The target is a DUF2199 domain-containing protein from Telluria group; the family name marks it as a domain of unknown function. The binder is a nanobody, a single antibody domain that reaches its target mainly through three loops, CDR1, CDR2 and CDR3.

The site poses a mixed chemical problem. Two target tyrosines, Y25 and Y27, sit on a loop beside P24 and offer broad aromatic surfaces. Nearby lie the greasy side chains of F6, I78, W113, I119 and F121. Charges are scattered among them: D74, E95 and D117 are acidic, while R35 is basic. A binder has to cover the greasy parts without burying a charge that has no partner, and it has to meet the charged parts with something suitable.

Every structure and every effect described here is computed by a structure prediction model, and none has been checked by experiment.

Target sequence: MKLVLFEYTCKCCGNFYKAPQINPYAYGEFLLRKRNSPTLRYLDALNTPAYAEVADELRVNEYTRALDDITRADVLQIIFGSAACDPDVDGEPFELGLLPCCTDCGETVSISWQITDPIEFVEKDLIPATFSGWLNLTGRDRKKKVLAVLTRLSRFAPTRGRREEI

Starting nanobody: EVQLVESGGGLVQPGGSLRLSCAASGSTFSRFPTAWYRQAPGKGRELVAGITRTSSTHYADSVKGRFTISRDNAKNTLYLQMNSLRPEDTAVYYCAFIRFHRFFPFQRHYWGQGTLVTVSS

Structure prediction before any mutation:
């Protein structure tokens, strides 16, 4: 599929590098990344029932039901990979919000990122994300899963180019 | 807070033309990528046309050569000129601006309320 390039500045070694991302004009499409790995998965959120199901859980969850729609949508994007996507064969989760690995040192912490301007494109074949673990959960177990992911992220949320926590 | 108000929708015959407008308040369109999207009954929201901060334009294949996106920075207004309209162009049209999240390399769309375009005889 046709992806766009973003420019990144590595926090650890200062390297400037480019990495692919979903075209930001596309709506409801995302890349998922794995920590300390170049591995990618593709998410078509508009055609993925699990995406709407996690969104519904956030509308009723005690930590997120009072958030405005924009903030709740941000939380959804942050947690969806850990909540509902099947992990890689090594057990590591795929997440929407991870930064790409630095091409020089491999670290996933960046000072800054921005889309290339004018926009640069790259073609990549992507493996779709899968949701078998989520689909096998009962409604009660889905609530527990979402709560567990929310609690873990809020306590241990890394600063992704900023010092603020969610 | 940025508010977006679309206008210019309506009923038009096949082959006709419409011009959609989107007025922004609370911020300027020139600071953000902006776009027109549409949603037909029973379908997902899809990109129609986008314009970057540097005025580069992008079109869905289905509208190339028929639709033109433009922006008037002095009026803080986004436009979509729609020519040679077809029944399959019938949809609610939304303008949006796109911000990148402060902490994550993903986008957030900020939507207007939409304006209905109906193309039928």
């Amino acid at each position: 599929m046709k992806l766009v390039l973003f420019e990144y500045t590595c926090k650890c070694c200062g390297n400037f590098y480019k990495a692919p991302q979903i075209n930001p004009y596309a709506y409801g499409e995302f890349l998922l990344r794995k920590r300390n790995s170049p591995t990618l998965r593709y998410l078509d959120a508009l055609n993925t029932p699990a995406y709407a199901e996690v969104a519904d859980e956030l509308r009723v969850n005690e930590y997120t039901r009072a958030l405005d729609d924009i903030t709740r949508a941000d939380v959804l994007q942050i947690i969806f990979g850990s909540a509902a996507c099947d992990p890689d064969v090594d057990g590591e989760p795929f997440e929407l919000g991870l930064l790409p690995c630095c091409t020089d040192c491999g670290e996933t912490v960046s000072i800054s990122w921005q889309i290339t301007d004018p926009i640069e494109f790259v073609e990549k074949d992507l493996i779709p994300a899968t949701f078998s673990g989520w689909l096998n959960l009962t409604g009660r177990d889905r609530k527990k899963k979402v709560l567990a992911v929310l609690t873990r992220l809020s306590r241990f949320a890394p600063t992704r180019g900023r010092r603020e926590e969610i | 807070e940025v508010q977006l108000v679309e206008s210019g929708g309506g009923l038009v015959q096949p082959g006709g033309s419409l011009r959609l407008s989107c007025a922004a308040s609370g911020s300027t369109f020139s600071r953000f990528p902006t776009a027109w999207y549409r949603q037909a009954p029973g379908k997902g929201r899809e990109l129609v046309a986008g314009i970057t901060r540097t005025s580069s334009t992008h079109y869905a294949d289905s509208v190339k050569g028929r639709f033109t996106i433009s922006r008037d920075n002095a009026k803080n207004t986004l436009y979509l000129q729609m020519n040679s309209l077809r029944p399959e162009d019938t949809a609610v049209y939304y303008c949006a601006f796109i911000r990148f999240h402060r902490f994550f390399p993903f986008q957030r769309h900020y939507w207007g309320q939409g304006t209905l375009v109906t193309v039928s005889s």

Binder residues are numbered sequentially along the chain shown, not by an antibody scheme.

In the starting model, P33 and A35 of CDR1, L47 of the framework and I98 of CDR3 gather around the target's Y25. CDR3 supplies most of the remaining contacts, with F104, P105 and F106 near the target's G97 and R108 paired with its D74.

Step 1: F104L

The swap F104L, in CDR3, ranks lower than the starting design. F104 lies against the target's I78 and G97. The model does not place L104 with confidence, so its new contacts cannot be read. Leucine is still greasy but is smaller and has no aromatic ring, and the lost surface may be part of the cost. The starting design stays the best design so far.

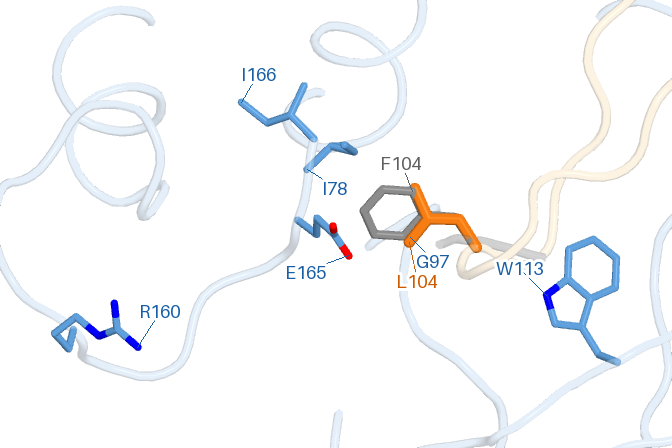
Close-up of F104L, with target residues including I78, G97 and W113; the old side chain is gray, the new one orange and the target's residues blue. Only one of the repeated predictions is pictured each time, with dashes for its possible hydrogen bonds; the text follows the consensus of the predictions, so the two can differ.

Step 2: T34E + Q107E

Together, T34E in CDR1 and Q107E in CDR3 are predicted to be strongly deleterious. T34 has only light contact with the target's Y25. Q107 does more: it rests on P24, and its side chain hydrogen-bonds to the backbone of A26. Neither glutamate is placed confidently. Both swaps add a negative charge where the old residue was neutral, which may be unwelcome here, but the pair cannot tell us which one does the harm. Neither is kept.

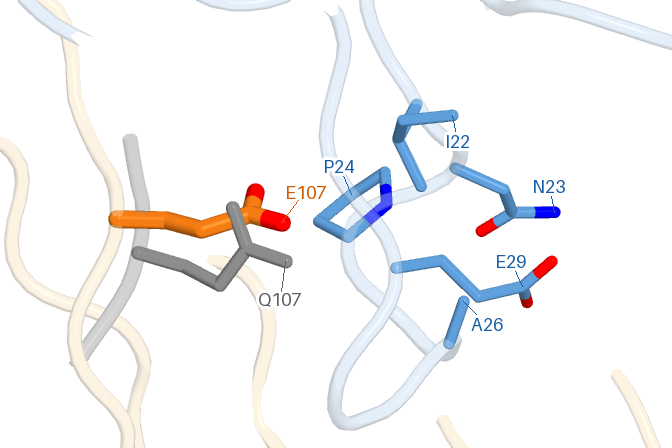
Close-up of Q107E, with target residues including N23, P24 and A26.

Step 3: A35R

With A35R, in CDR1, the design is expected to be a much weaker binder. A35 is a small residue set against the target's Y25. The arginine that replaces it has no reliable position in the model. A likely reason is bulk and charge: a long, positively charged side chain takes the place of a tiny neutral one. A35 stays.

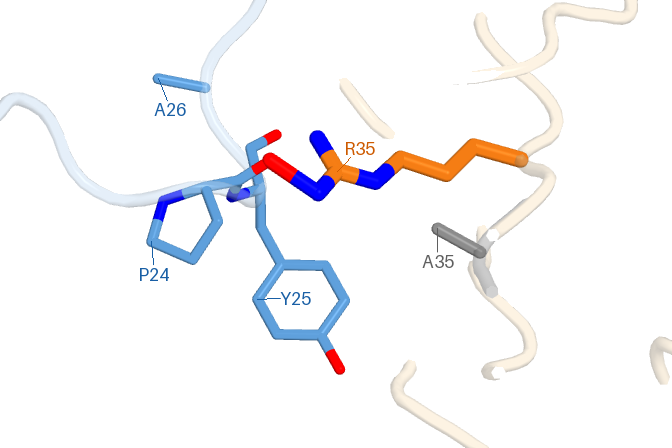
Close-up of A35R, with target residues P24, Y25 and A26.

Step 4: P105F

The swap P105F, in CDR3, is predicted to bind better than the starting design. P105 touches the target's G97, L98 and L99, and its backbone hydrogen-bonds to Q21. F105 gives up that hydrogen bond and the L98 contact. In return it reaches F6, Q21 and W113, keeps G97 and L99, and gains a backbone-to-backbone hydrogen bond with G97. Next door, F106 now also touches D74. The gain plausibly comes from a large aromatic side chain meeting the aromatic residues F6 and W113. P105F is carried forward in the new best design so far.

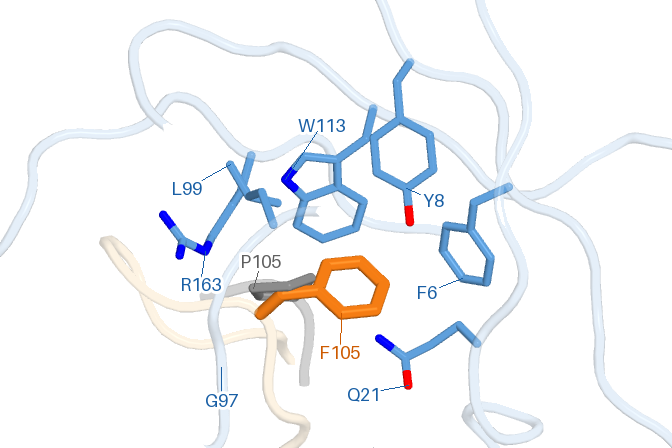
Close-up of P105F, with target residues including F6, Q21, G97 and W113.

Step 5: R99N

Predicted affinity decreases with R99N, in CDR3. The contacts do not explain this well, because neither R99 nor N99 holds a steady contact with the target. The one recorded change is indirect: F106 loses its touch on the target's D74. R99 stays, and the cause remains open.

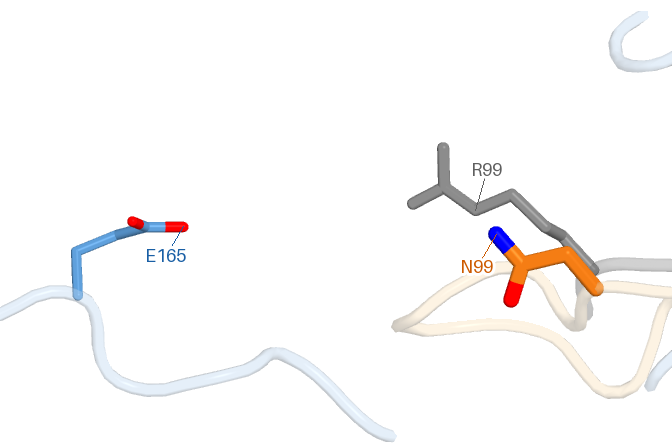
Close-up of R99N, with target residue E165.

Step 6: R108N

R108N, also in CDR3, ranks lower than the best design so far. R108 forms a salt bridge with the target's D74, hydrogen-bonds to Q77 and to the backbone of A73, and lies against A73. N108 keeps only a hydrogen bond to D74. The binder's R99 forms a salt bridge with D74 in this model, yet the design still falls behind. Asparagine is shorter and uncharged, so it probably cannot replace all that the arginine offers an acidic partner. R108 stays.

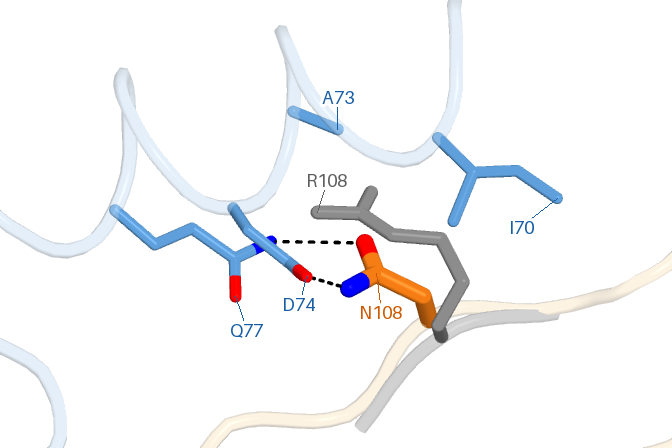
Close-up of R108N, with target residues I70, A73, D74 and Q77.

Step 7: P33E

The swap P33E, in CDR1, is predicted to be deleterious. P33 touches the target's Y25 and I166, while E33 keeps Y25 and loses I166. Elsewhere the changes run both ways. The binder's S56 and H101 gain hydrogen bonds to D117 and D74, but F104 loses G97, F106 loses D74 and Y110 loses I70. One plausible factor is that a charged side chain suits this greasy contact less well than proline. P33 stays.

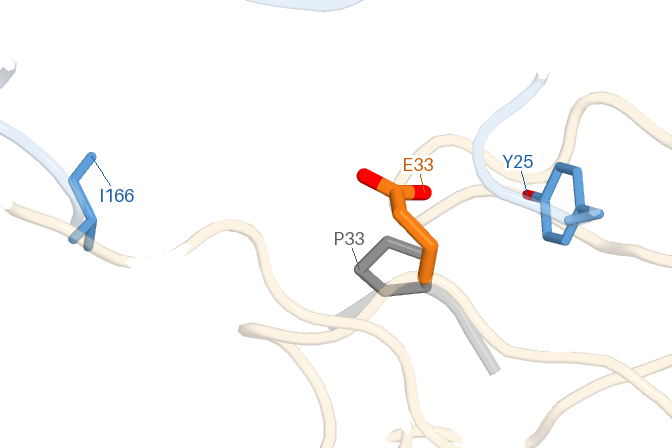
Close-up of P33E, with target residues Y25 and I166.

Step 8: T54N

T54N, in CDR2, is predicted to be roughly neutral. T54 makes only slight contact with the target's D117, whereas N54 hydrogen-bonds to it. One more polar contact does not visibly move the prediction, perhaps because this spot contributes little. With no clear gain, T54 is retained.

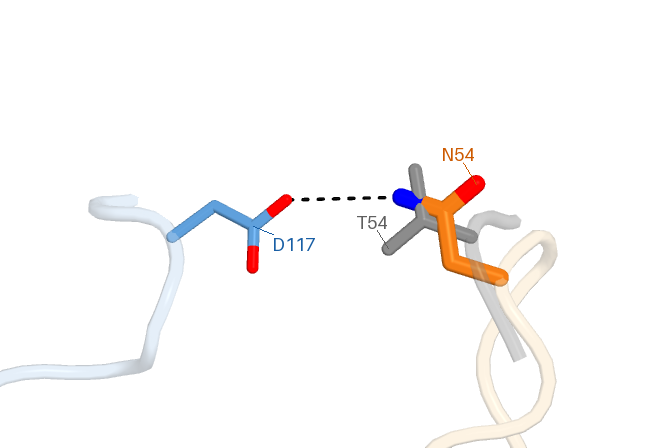
Close-up of T54N, with target residue D117.

Step 9: F103Y + F104R

Made together in CDR3, F103Y and F104R give a design that ranks higher than the best design so far. Position 103 has only loose contacts before and after. Position 104 changes more. F104 touches I78, G97 and P158, and its backbone hydrogen-bonds to R163. R104 keeps I78 and G97, adds L98, forms salt bridges with the target's E95 and E164, and hydrogen-bonds to the backbone of L96. It also sits near R35, a like charge. Meanwhile R108 loses its contacts with A73 and Q77.

Opposite charges meeting at E95 and E164 offer a reasonable explanation, but the two swaps are not separated here. Both are carried forward.

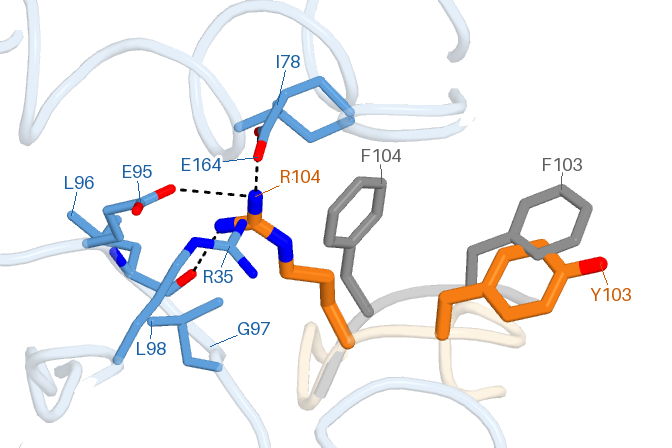
Close-up of F104R and F103Y, with target residues including R35, I78, E95 and E164.

Step 10: T54R

At CDR2 position 54 again, T54R leaves the predicted affinity about where it was. The light contact of T54 with the target's D117 becomes a salt bridge. At the same time, the binder's T52 loses its contact with Y25, and R104 loses its salt bridge with E164. The new charge pair may be offset by these losses. T54 is retained once more.

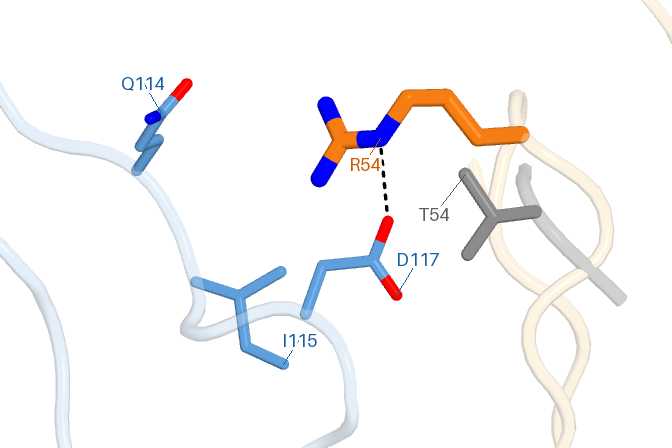
Close-up of T54R, with target residues Q114, I115 and D117.

Step 11: T34H + F106Q

The pair T34H, in CDR1, and F106Q, in CDR3, is expected to be a weaker binder. H34 touches Y25 as lightly as T34 does. F106 covers Q77, I78, L96 and G97 on the target. Q106 keeps Q77 and hydrogen-bonds to both the side chain and the backbone of D74, but loses the other three. R104 also loses its salt bridges with E95 and E164. Trading a greasy side chain for a polar one may explain part of the drop, though the pair leaves the blame unassigned. Neither swap is kept.

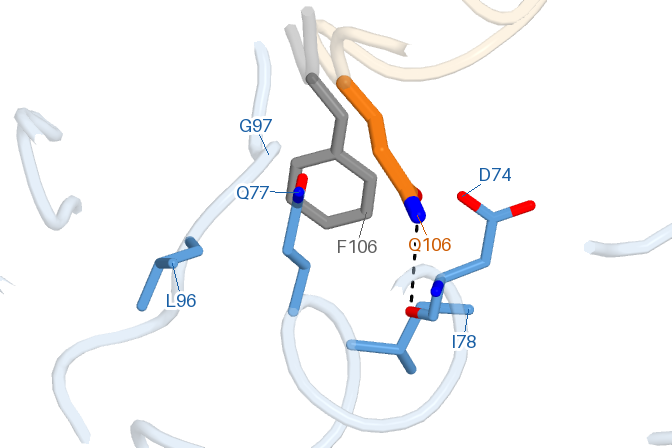
Close-up of F106Q, with target residues including D74, Q77, I78 and L96.

Step 12: R104S

R104S, in CDR3, is predicted to bind far worse. The swap removes the arginine that contacts I78, G97 and L98, bridges to E95 and E164, and hydrogen-bonds to the backbone of L96. S104 has no dependable placement in the model. Serine is short and uncharged, so it cannot form those salt bridges. Because this swap stands alone, it supports a real role for R104 in the current design. R104 stays.

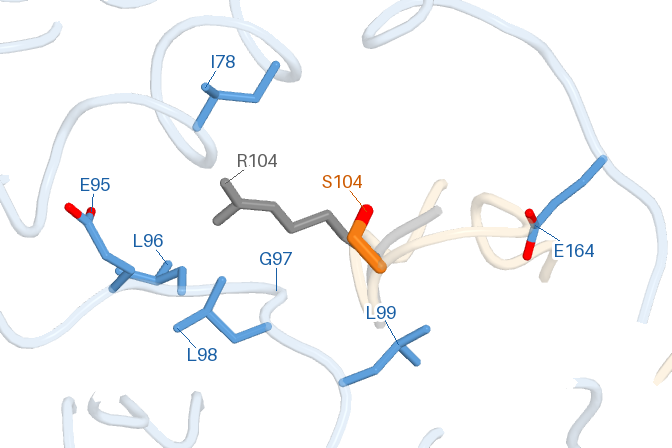
Close-up of R104S, with target residues including I78, E95, L96 and E164.

Step 13: F106L

F106L, in CDR3, is predicted to be strongly beneficial. L106 keeps the target's Q77, L96 and G97, loses I78 and gains F30. The binder's H101 gains a hydrogen bond to D74, while T52 loses Y25 and R104 loses its bridge to E164. Leucine stays greasy but is smaller than phenylalanine, which may suit this spot better. Even so, the contact changes are modest beside the size of the predicted gain. F106L is carried forward.

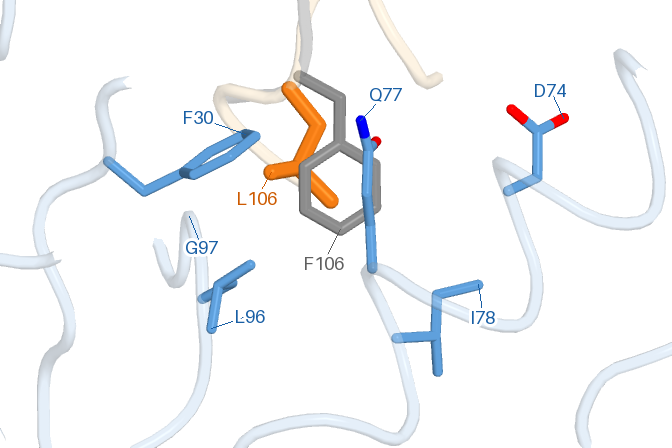
Close-up of F106L, with target residues including F30, Q77, I78 and L96.

Step 14: H58L

With H58L, in CDR2, predicted affinity increases. H58 hydrogen-bonds to the target's N23 and touches Y25. L58 gives up the hydrogen bond, keeps Y25, and adds P24, I119 and F121. The neighboring S56 also comes to rest against I119. A greasy side chain among largely greasy neighbors is the likely advantage. H58L joins the best design so far.

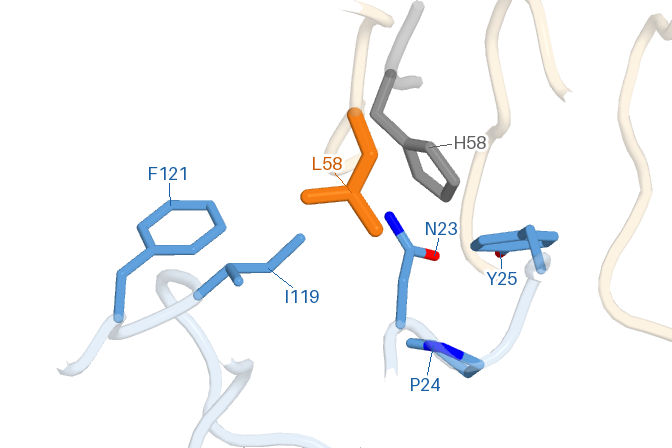
Close-up of H58L, with target residues N23, P24, Y25, I119 and F121.

Step 15: I98R

The swap I98R, in CDR3, ranks lower than the best design so far. I98 sits against the target's Y25. R98 leaves Y25 for P24, where it also hydrogen-bonds to the backbone. Around it, F100 loses P24, and L106 exchanges F30 and L96 for D74 and I78. Replacing a greasy side chain with a charged one probably costs more at Y25 than the new hydrogen bond returns. I98 stays.

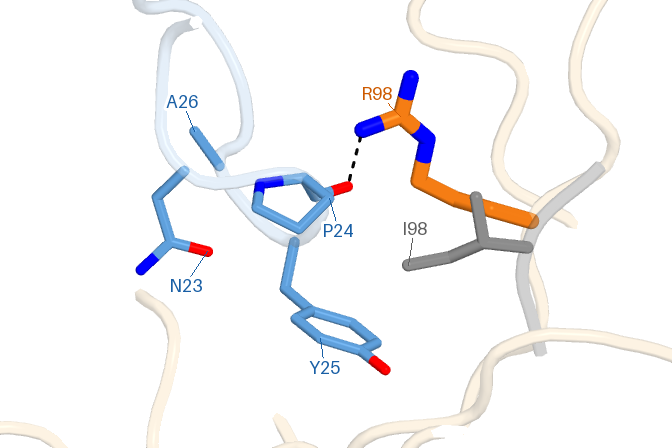
Close-up of I98R, with target residues N23, P24, Y25 and A26.

The overall best is therefore the design from step 14, which carries H58L, F103Y, F104R, P105F and F106L. It is predicted to bind far better than the starting nanobody.

Final design: EVQLVESGGGLVQPGGSLRLSCAASGSTFSRFPTAWYRQAPGKGRELVAGITRTSSTLYADSVKGRFTISRDNAKNTLYLQMNSLRPEDTAVYYCAFIRFHRYRFLQRHYWGQGTLVTVSS

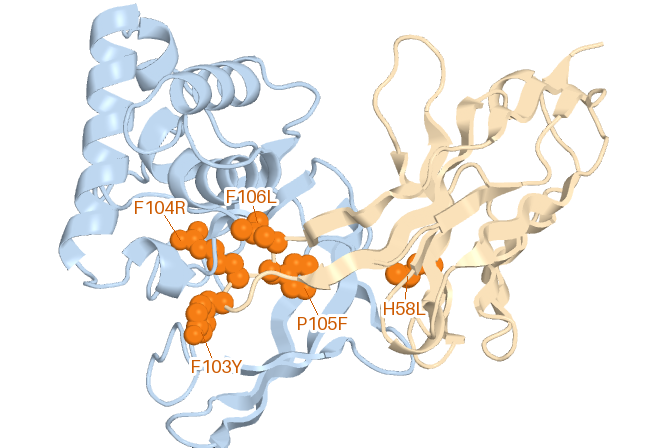
The whole final complex, with the target in pale blue, the binder in pale orange and the side chains that differ from the start as orange spheres.

What this target wants from a binder

The predictions favor a compact, uncharged surface around the target's Y25. P33, A35 and I98 all touch it, and each charged replacement tried there ranks lower, with A35R falling furthest. At position 58, leucine is favored over histidine, in reach of P24, Y25, I119 and F121.

In the middle of CDR3, each position asks for something different. Position 105 favors a large aromatic side chain near F6 and W113. Position 106 favors leucine over phenylalanine; glutamine fares worse there, though it was tried only alongside T34H. Position 104 favors arginine, which pairs with E95 in the final model. Serine there is strongly disfavored, but the arginine arrived together with F103Y, so its own share of that gain is unknown.

Acidic D74 is best met by keeping R108, since asparagine ranks lower. D117 looks less demanding: neither a hydrogen bond from N54 nor a salt bridge from R54 improves the prediction. Q107 is worth keeping for its contacts with the P24 loop, although its glutamate swap was tested only together with T34E.

The predictions advise against putting charge against Y25, or giving up greasy contact for a single new polar one. R99 is a reminder of the limits: its replacement ranks lower, and the contacts do not say why.